# Substitutions in a minibinder against a winged helix-turn-helix regulator

The target is a winged helix-turn-helix transcriptional regulator from a Bacillota bacterium.

Target sequence: MEHIKDLRDSVRAFRALGQETRFRIVSLLLSKTFSVGELEKHLKVSQSAISQQLRVLEKAGLVKLQKEGKYTFCSINRSFLEEINRRINLLLEGRQELGLTE

Starting binder sequence: SEEEEDDGESEEEFLRQAIRIIRRLQRIRRRFLRGELSAEEVERRALRIASEVPTAPARLLASYMVQRLLEAVARSQ

All structures and binding outcomes described here are computational predictions, not measurements.

## Binder helices 1 and 3

Round 1 introduces F14S/R68K into the starting binder, where F14 rests against target V11, F14 and R15, and R68 only grazes target N85, I88, N89 and L92. The pair leaves the predicted hold on the target far looser. No reliable bound structure emerges. Trading an aromatic ring for a small polar group plausibly removes hydrophobic surface, although the lysine may also contribute.

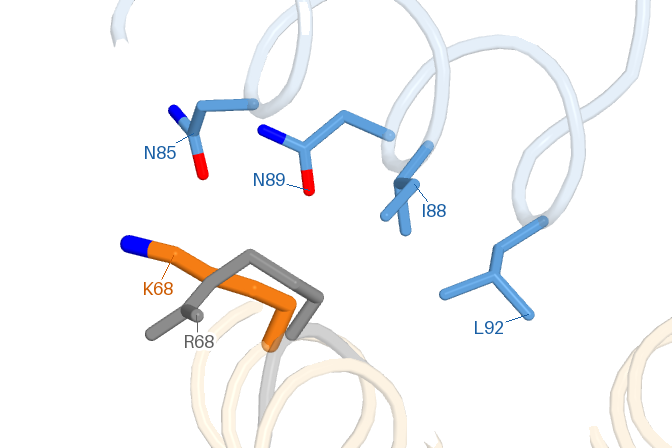
R68K overlaid on the earlier design's pose near target N85, I88, N89 and L92, with the old side chain gray, the new one orange and target residues blue. Throughout, dashed lines are the polar contacts of just the one model drawn; the description keeps to bonds found in a majority of the models.

Round 2 tests E12K/L69V. Binder E12 forms a salt bridge with target R8, and binder L69 lightly brushes target L92. The predicted outcome for engagement is a large loss. The lysine finds no stable partner, while the valine settles against target L92. The binder shifts, and its I19 and R29 lose a contact with target I4 and a hydrogen bond to the target E93 backbone, respectively. A positive charge beside target R8 may be repelled.

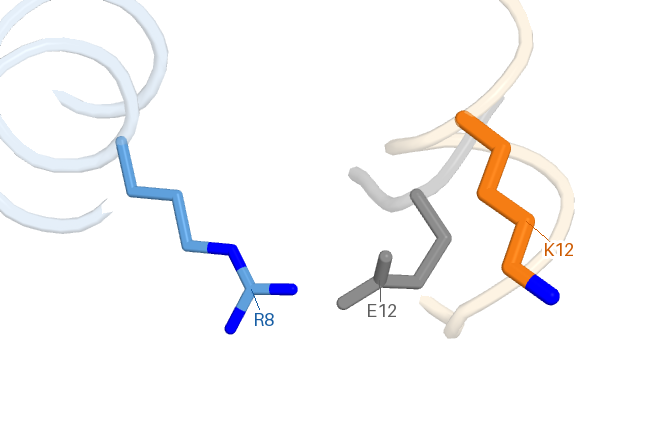
E12K beside target R8.

Round 3 combines F14L/Q26R. Binder F14 lies against target V11, F14 and R15, while binder Q26 contacts target L92 and hydrogen-bonds to the target L91 backbone. Applied to the parent sequence, the pair is predicted to disfavor binding strongly. The complex cannot be modelled with confidence. Leucine may be a poor substitute for a flat ring, but its effect cannot be separated from that of the arginine.

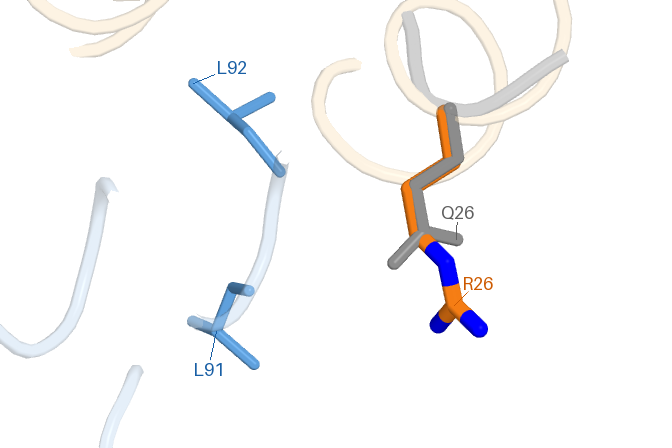
Q26R overlaid on the earlier design's pose near target L91 and L92.

Round 4 makes E11Y/P57F. Binder E11 lies along target R8, R12 and R15, forming salt bridges with R8 and R12, and binder P57 sits against target G18. The computed verdict is highly detrimental. No dependable pose is found. Tyrosine gives up the charge that complements the arginines, and phenylalanine may be too bulky for the close approach that a glycine allows.

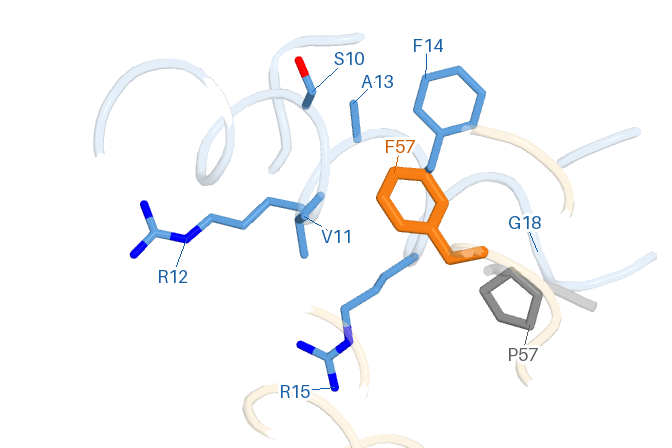
P57F overlaid on the earlier design's pose near target S10 through R15 and G18.

Round 5 tests F14V/R68H, replacing the binder ring that meets target V11, F14 and R15 and the arginine at the fringe of target N85, I88, N89 and L92. With these substitutions, binding would probably be severely compromised. The histidine hydrogen-bonds to target N85 and N89, and the valine still meets target V11 and R15 but not target F14. The new polar contacts may not make up for the smaller hydrophobic side chain.

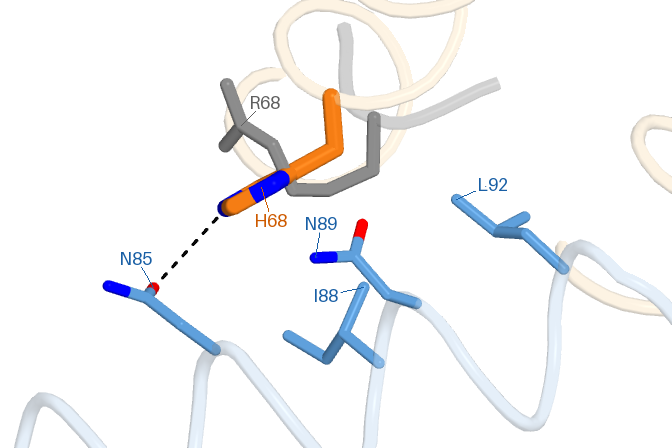
R68H among target N85, I88, N89 and L92.

## Around target G18, F23 and F14

Round 6 introduces I19K/A56M. Binder I19 contacts target I4, and binder A56 scarcely reaches target G18. The pair leaves the predicted hold tighter, and this variant becomes the parent sequence. The methionine extends over target G18, Q19 and F23, and the lysine meets target L100. The pose shifts, bringing binder R29 and M65 against target L92 and breaking the salt bridges to target R8. A long, flexible side chain plausibly covers surface that alanine cannot, although neither substitution is tested alone.

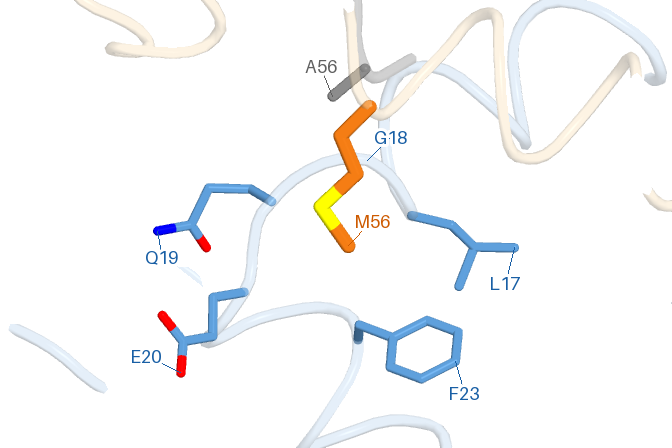
A56M beside target L17, G18, Q19, E20 and F23.

Round 7 makes L25V/Y64V. Binder L25 is marginally in contact with target L92, while binder Y64 lies against target F14, N85 and I88 and hydrogen-bonds to that asparagine. The predicted outcome for engagement is a loss. Binder V25 remains marginal, and V64 keeps target F14 and I88 but loses N85. Tyrosine probably suits this mixed surface because it offers both a ring and a hydroxyl.

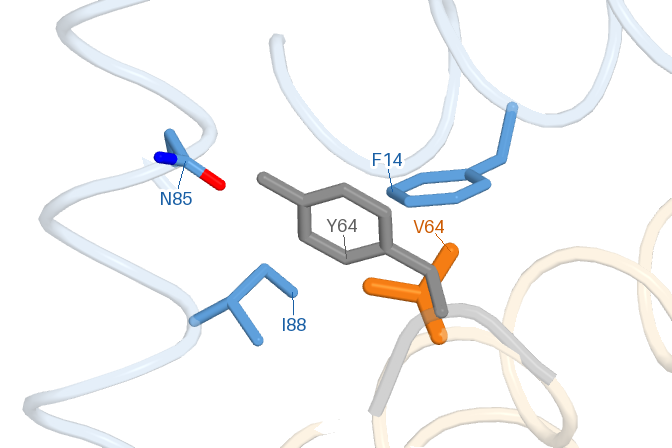
Y64V beside target F14, N85 and I88.

Round 8 changes adjacent binder residues with M56I/P57E. The methionine spans target G18, Q19 and F23, and the proline meets target R15 and G18. Applied to the parent sequence, the pair strongly disfavors predicted binding. Both new side chains only skim the target, and the pose shifts, even as the salt bridges to target R8 return. Branched isoleucine probably lacks the reach of methionine, and glutamate may fit poorly where a compact nonpolar ring sat.

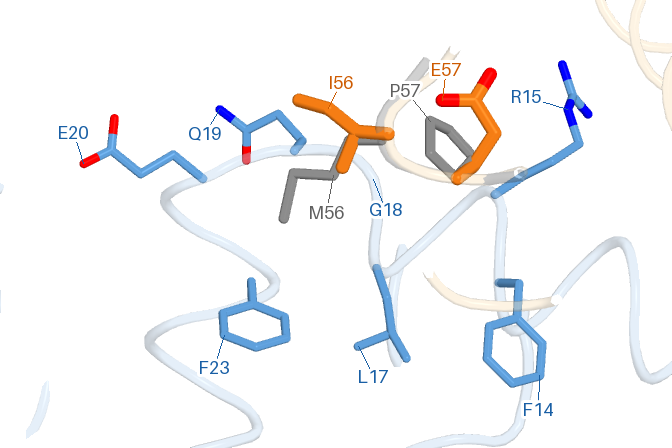
M56I/P57E near target F14, R15, L17 through E20, and F23.

Round 9 tests L60W/R68Q. Binder L60 nestles against target L17 and F23, and binder R68 just reaches target N85, N89 and L92. The modelled variant is judged highly detrimental to binding. The glutamine hydrogen-bonds to target N89, but the tryptophan retains only target F23, and binder M56 loses target G18 and Q19. The larger ring may be prying this patch apart.

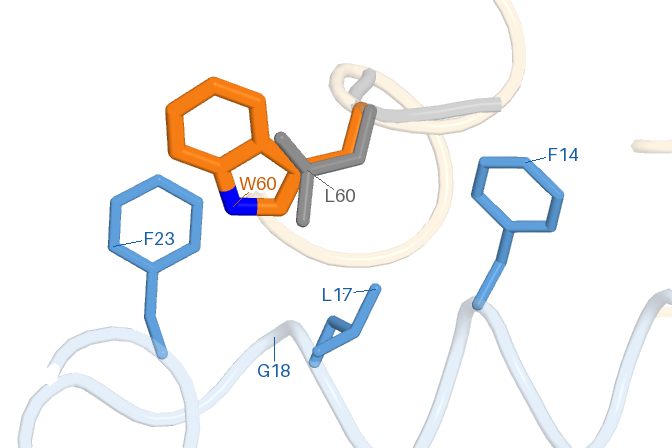
L60W beside target F14, L17, G18 and F23.

Round 10 pairs F14E/Y64V. Binder F14 covers target V11, F14 and R15, and binder Y64 meets target F14, N85 and I88. If both were replaced in this way, binding would probably be badly compromised. The glutamate keeps only target R15, and the valine again loses target N85. Removing both rings from around target F14, with a charge in place of one, likely weakens the hydrophobic center.

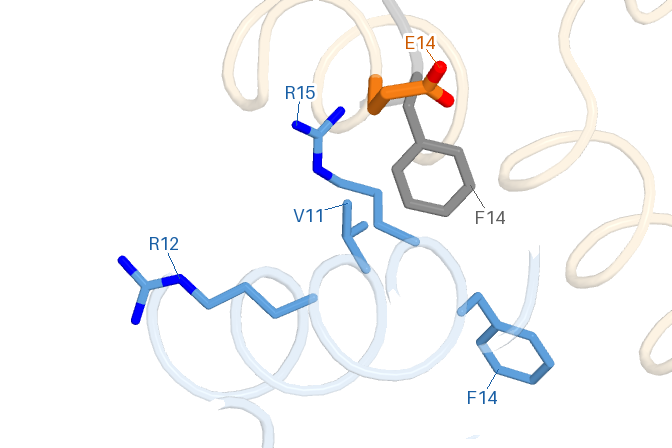
F14E near target V11, R12, F14 and R15.

## The flanks of the interface

Round 11 introduces E5D/K19A. Binder E5, in a loop, grazes target Q19 and R22, and binder K19 contacts target L100. The predicted hold stays about as it was, and the parent sequence is retained. The aspartate brushes target R15, and the alanine has only slight contact with target L98 and L100. The lysine contact appears dispensable, which hints that the methionine matters more in round 6.

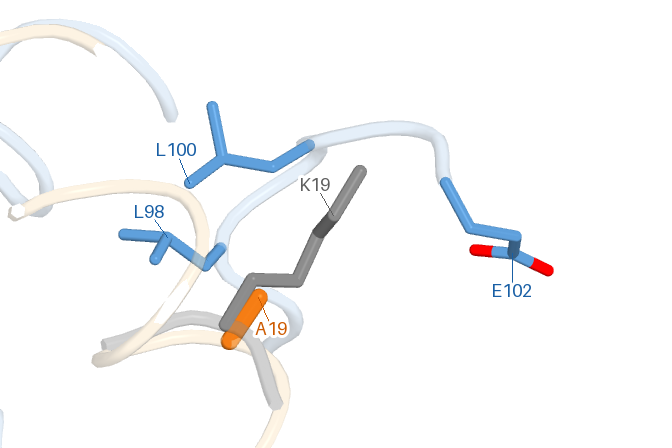
K19A near target L98, L100 and E102.

Round 12 makes R29N/M56G. Binder R29 lies along target L92 and E93 and hydrogen-bonds to the backbone of the latter, while binder M56 covers target G18, Q19 and F23. The predicted outcome for engagement is a large loss. The asparagine hydrogen-bonds to the target L92 backbone instead, and the glycine makes no lasting contact. Shortening both side chains probably uncovers surface on both flanks, and glycine may also destabilize binder helix 3.

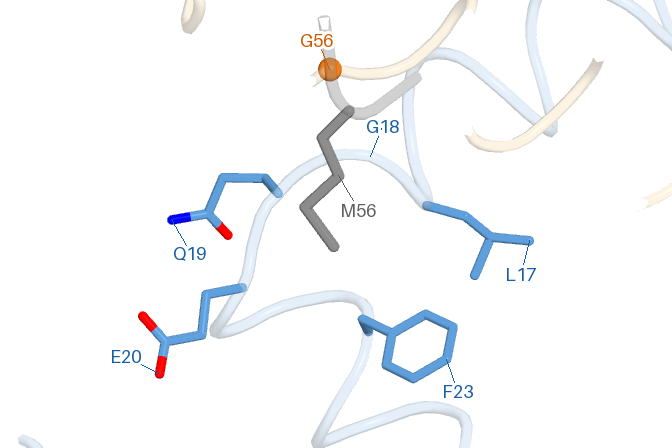
M56G beside target L17, G18, Q19, E20 and F23.

Round 13 combines Q26R/E41Q. Binder Q26 meets target L92 and hydrogen-bonds to the target L91 backbone, whereas binder E41, in helix 2, has no consistent target contact. Applied to the parent sequence, the pair favors predicted binding and is carried forward. The arginine gives up the hydrogen bond but stretches across target L92 and G94, and binder Q41 remains uninvolved. Binder E11 switches its salt bridge from target R12 to R8. Longer reach or the more positive overall charge could explain the gain. Because Q26R also appears in round 3, the loss there may owe more to F14L, though the parent sequences differ.

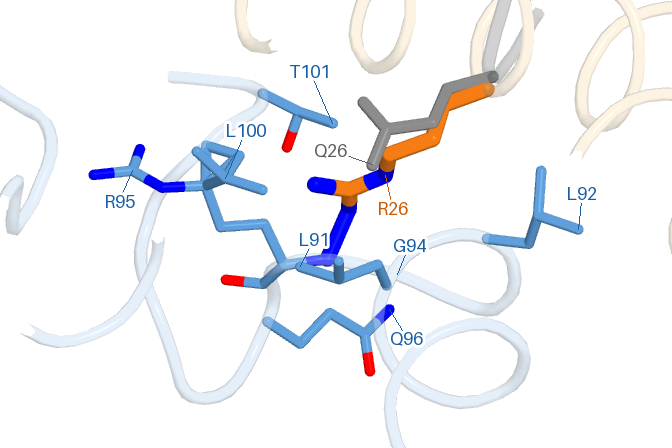
Q26R near target L91, L92, G94, R95, Q96, L100 and T101.

Round 14 tests R29N/P57S, where binder R29 now rests against target E93 and binder P57 against target G18. The computed verdict is detrimental. The asparagine only brushes target L92, and the serine only skims target F14, R15 and G18. Neither small polar residue seems to replace the close contact it removes.

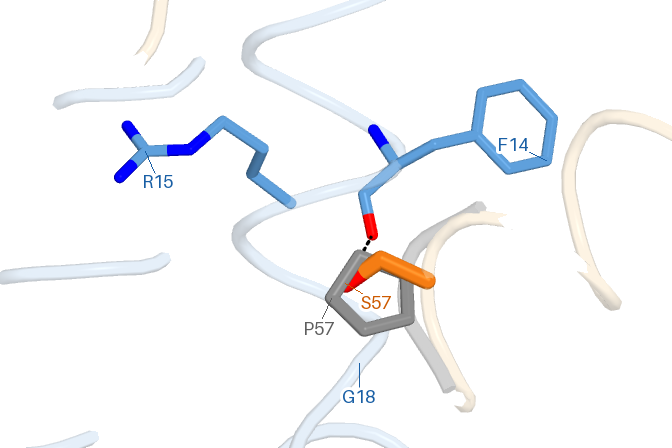
P57S near target F14, R15 and G18.

## Along target L7 to G18

Round 15 introduces E11W/L61Y. Binder E11 lies along target R8 and R15, with a salt bridge to R8, and binder L61 contacts target V11 and F14. If these substitutions were made, binding would probably be severely compromised. No credible bound arrangement is obtained. As in round 4, an aromatic residue removes an acid from among target arginines, and the tyrosine may also crowd the hydrophobic center.

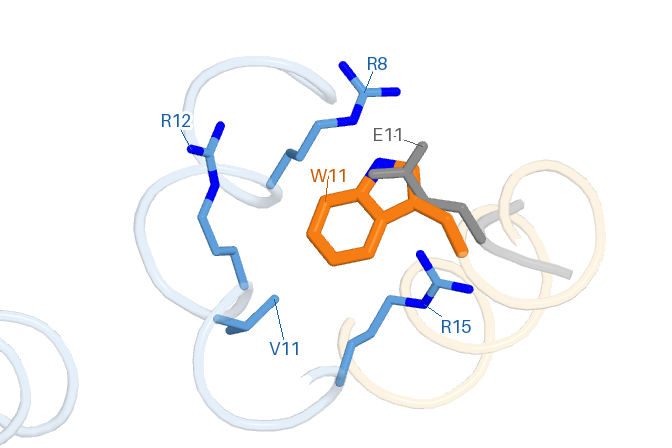
E11W overlaid on the earlier design's pose near target R8, V11, R12 and R15.

Round 16 makes P57M/R68V. Binder P57 abuts target G18, and binder R68 lies at the edge of target N85, I88, N89 and L92. The predicted hold becomes far looser. The binder cannot be placed reliably, so no new contacts explain the result. The position facing target G18 may need proline's compact, rigid shape, since larger, charged and small polar replacements all appear in less favored variants.

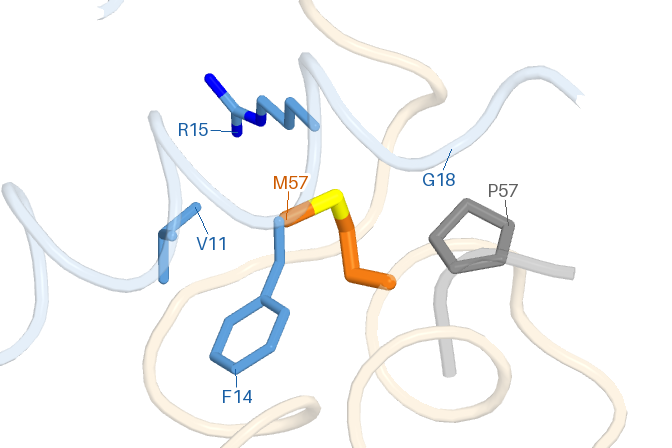
P57M overlaid on the earlier design's pose near target V11, F14, R15 and G18.

Round 17 tests E4D/L15F. Binder E4 forms a salt bridge with target R22, and binder L15 contacts target L7 and R8. The predicted outcome for engagement is essentially no change, so the parent sequence stays. The aspartate loses steady contact, the phenylalanine meets target R8 and V11, and binder E11 loses target R8. These positions may be tolerant, or the changes may offset each other.

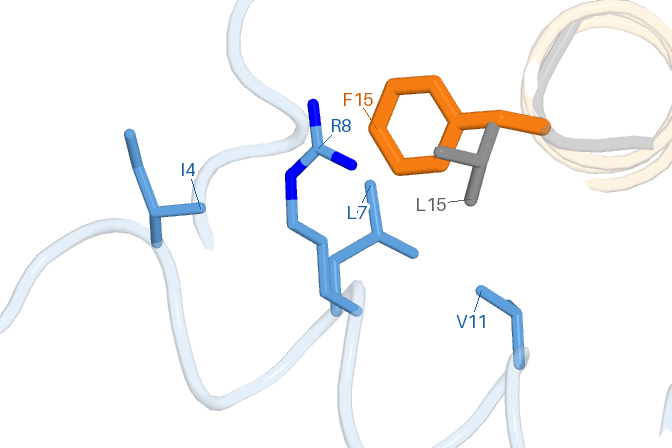
L15F near target I4, L7, R8 and V11.

## What this target wants from a binder

The best design carries I19K/Q26R/E41Q/A56M, from rounds 6 and 13. It has a confidently modelled interface and is predicted to bind far better than the starting binder.

Final binder sequence: SEEEEDDGESEEEFLRQAKRIIRRLRRIRRRFLRGELSAEQVERRALRIASEVPTMPARLLASYMVQRLLEAVARSQ

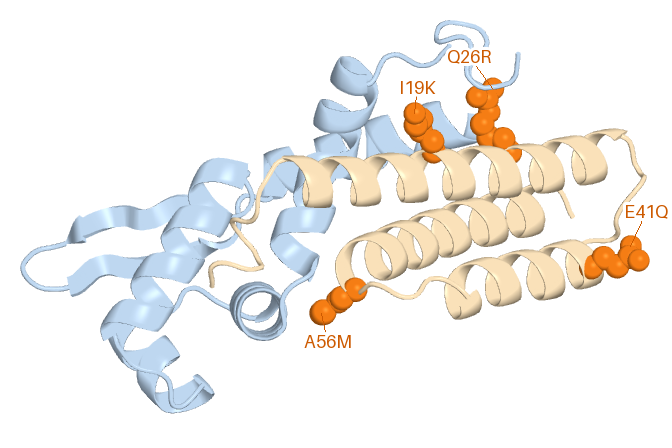
The whole final complex, with the target pale blue, the binder pale orange and side chains that differ from the start as orange spheres.

Every round changes a pair of residues, so preferences at single positions are inferences. The predictions favor a hydrophobic center with binder F14 against target V11 and R15, binder L61 against target V11 and F14, and binder Y64 reaching target F14, N85 and I88. Beside it, they favor a long, flexible M56 over target G18, Q19 and F23, a compact P57 against target G18, and a medium-sized L60 against target L17 and F23.

Around target L91 to G94, the favored design uses nonpolar binder I22, M65 and L69, together with long arginines at 26 and 29. Near target R8, the predictions favor acids at binder 11 and 12, although individual salt bridges come and go. Binder 4, 5, 15 and 19 appear more tolerant.

The predictions argue against losing the rings at binder 14 or 64, shortening 56, replacing the proline at 57, placing bulky aromatics at 11, 60 or 61, and putting a positive charge at 12. Every variant that replaces binder R68 is also disfavored, even those with new hydrogen bonds, but the accompanying substitutions leave its own role unresolved.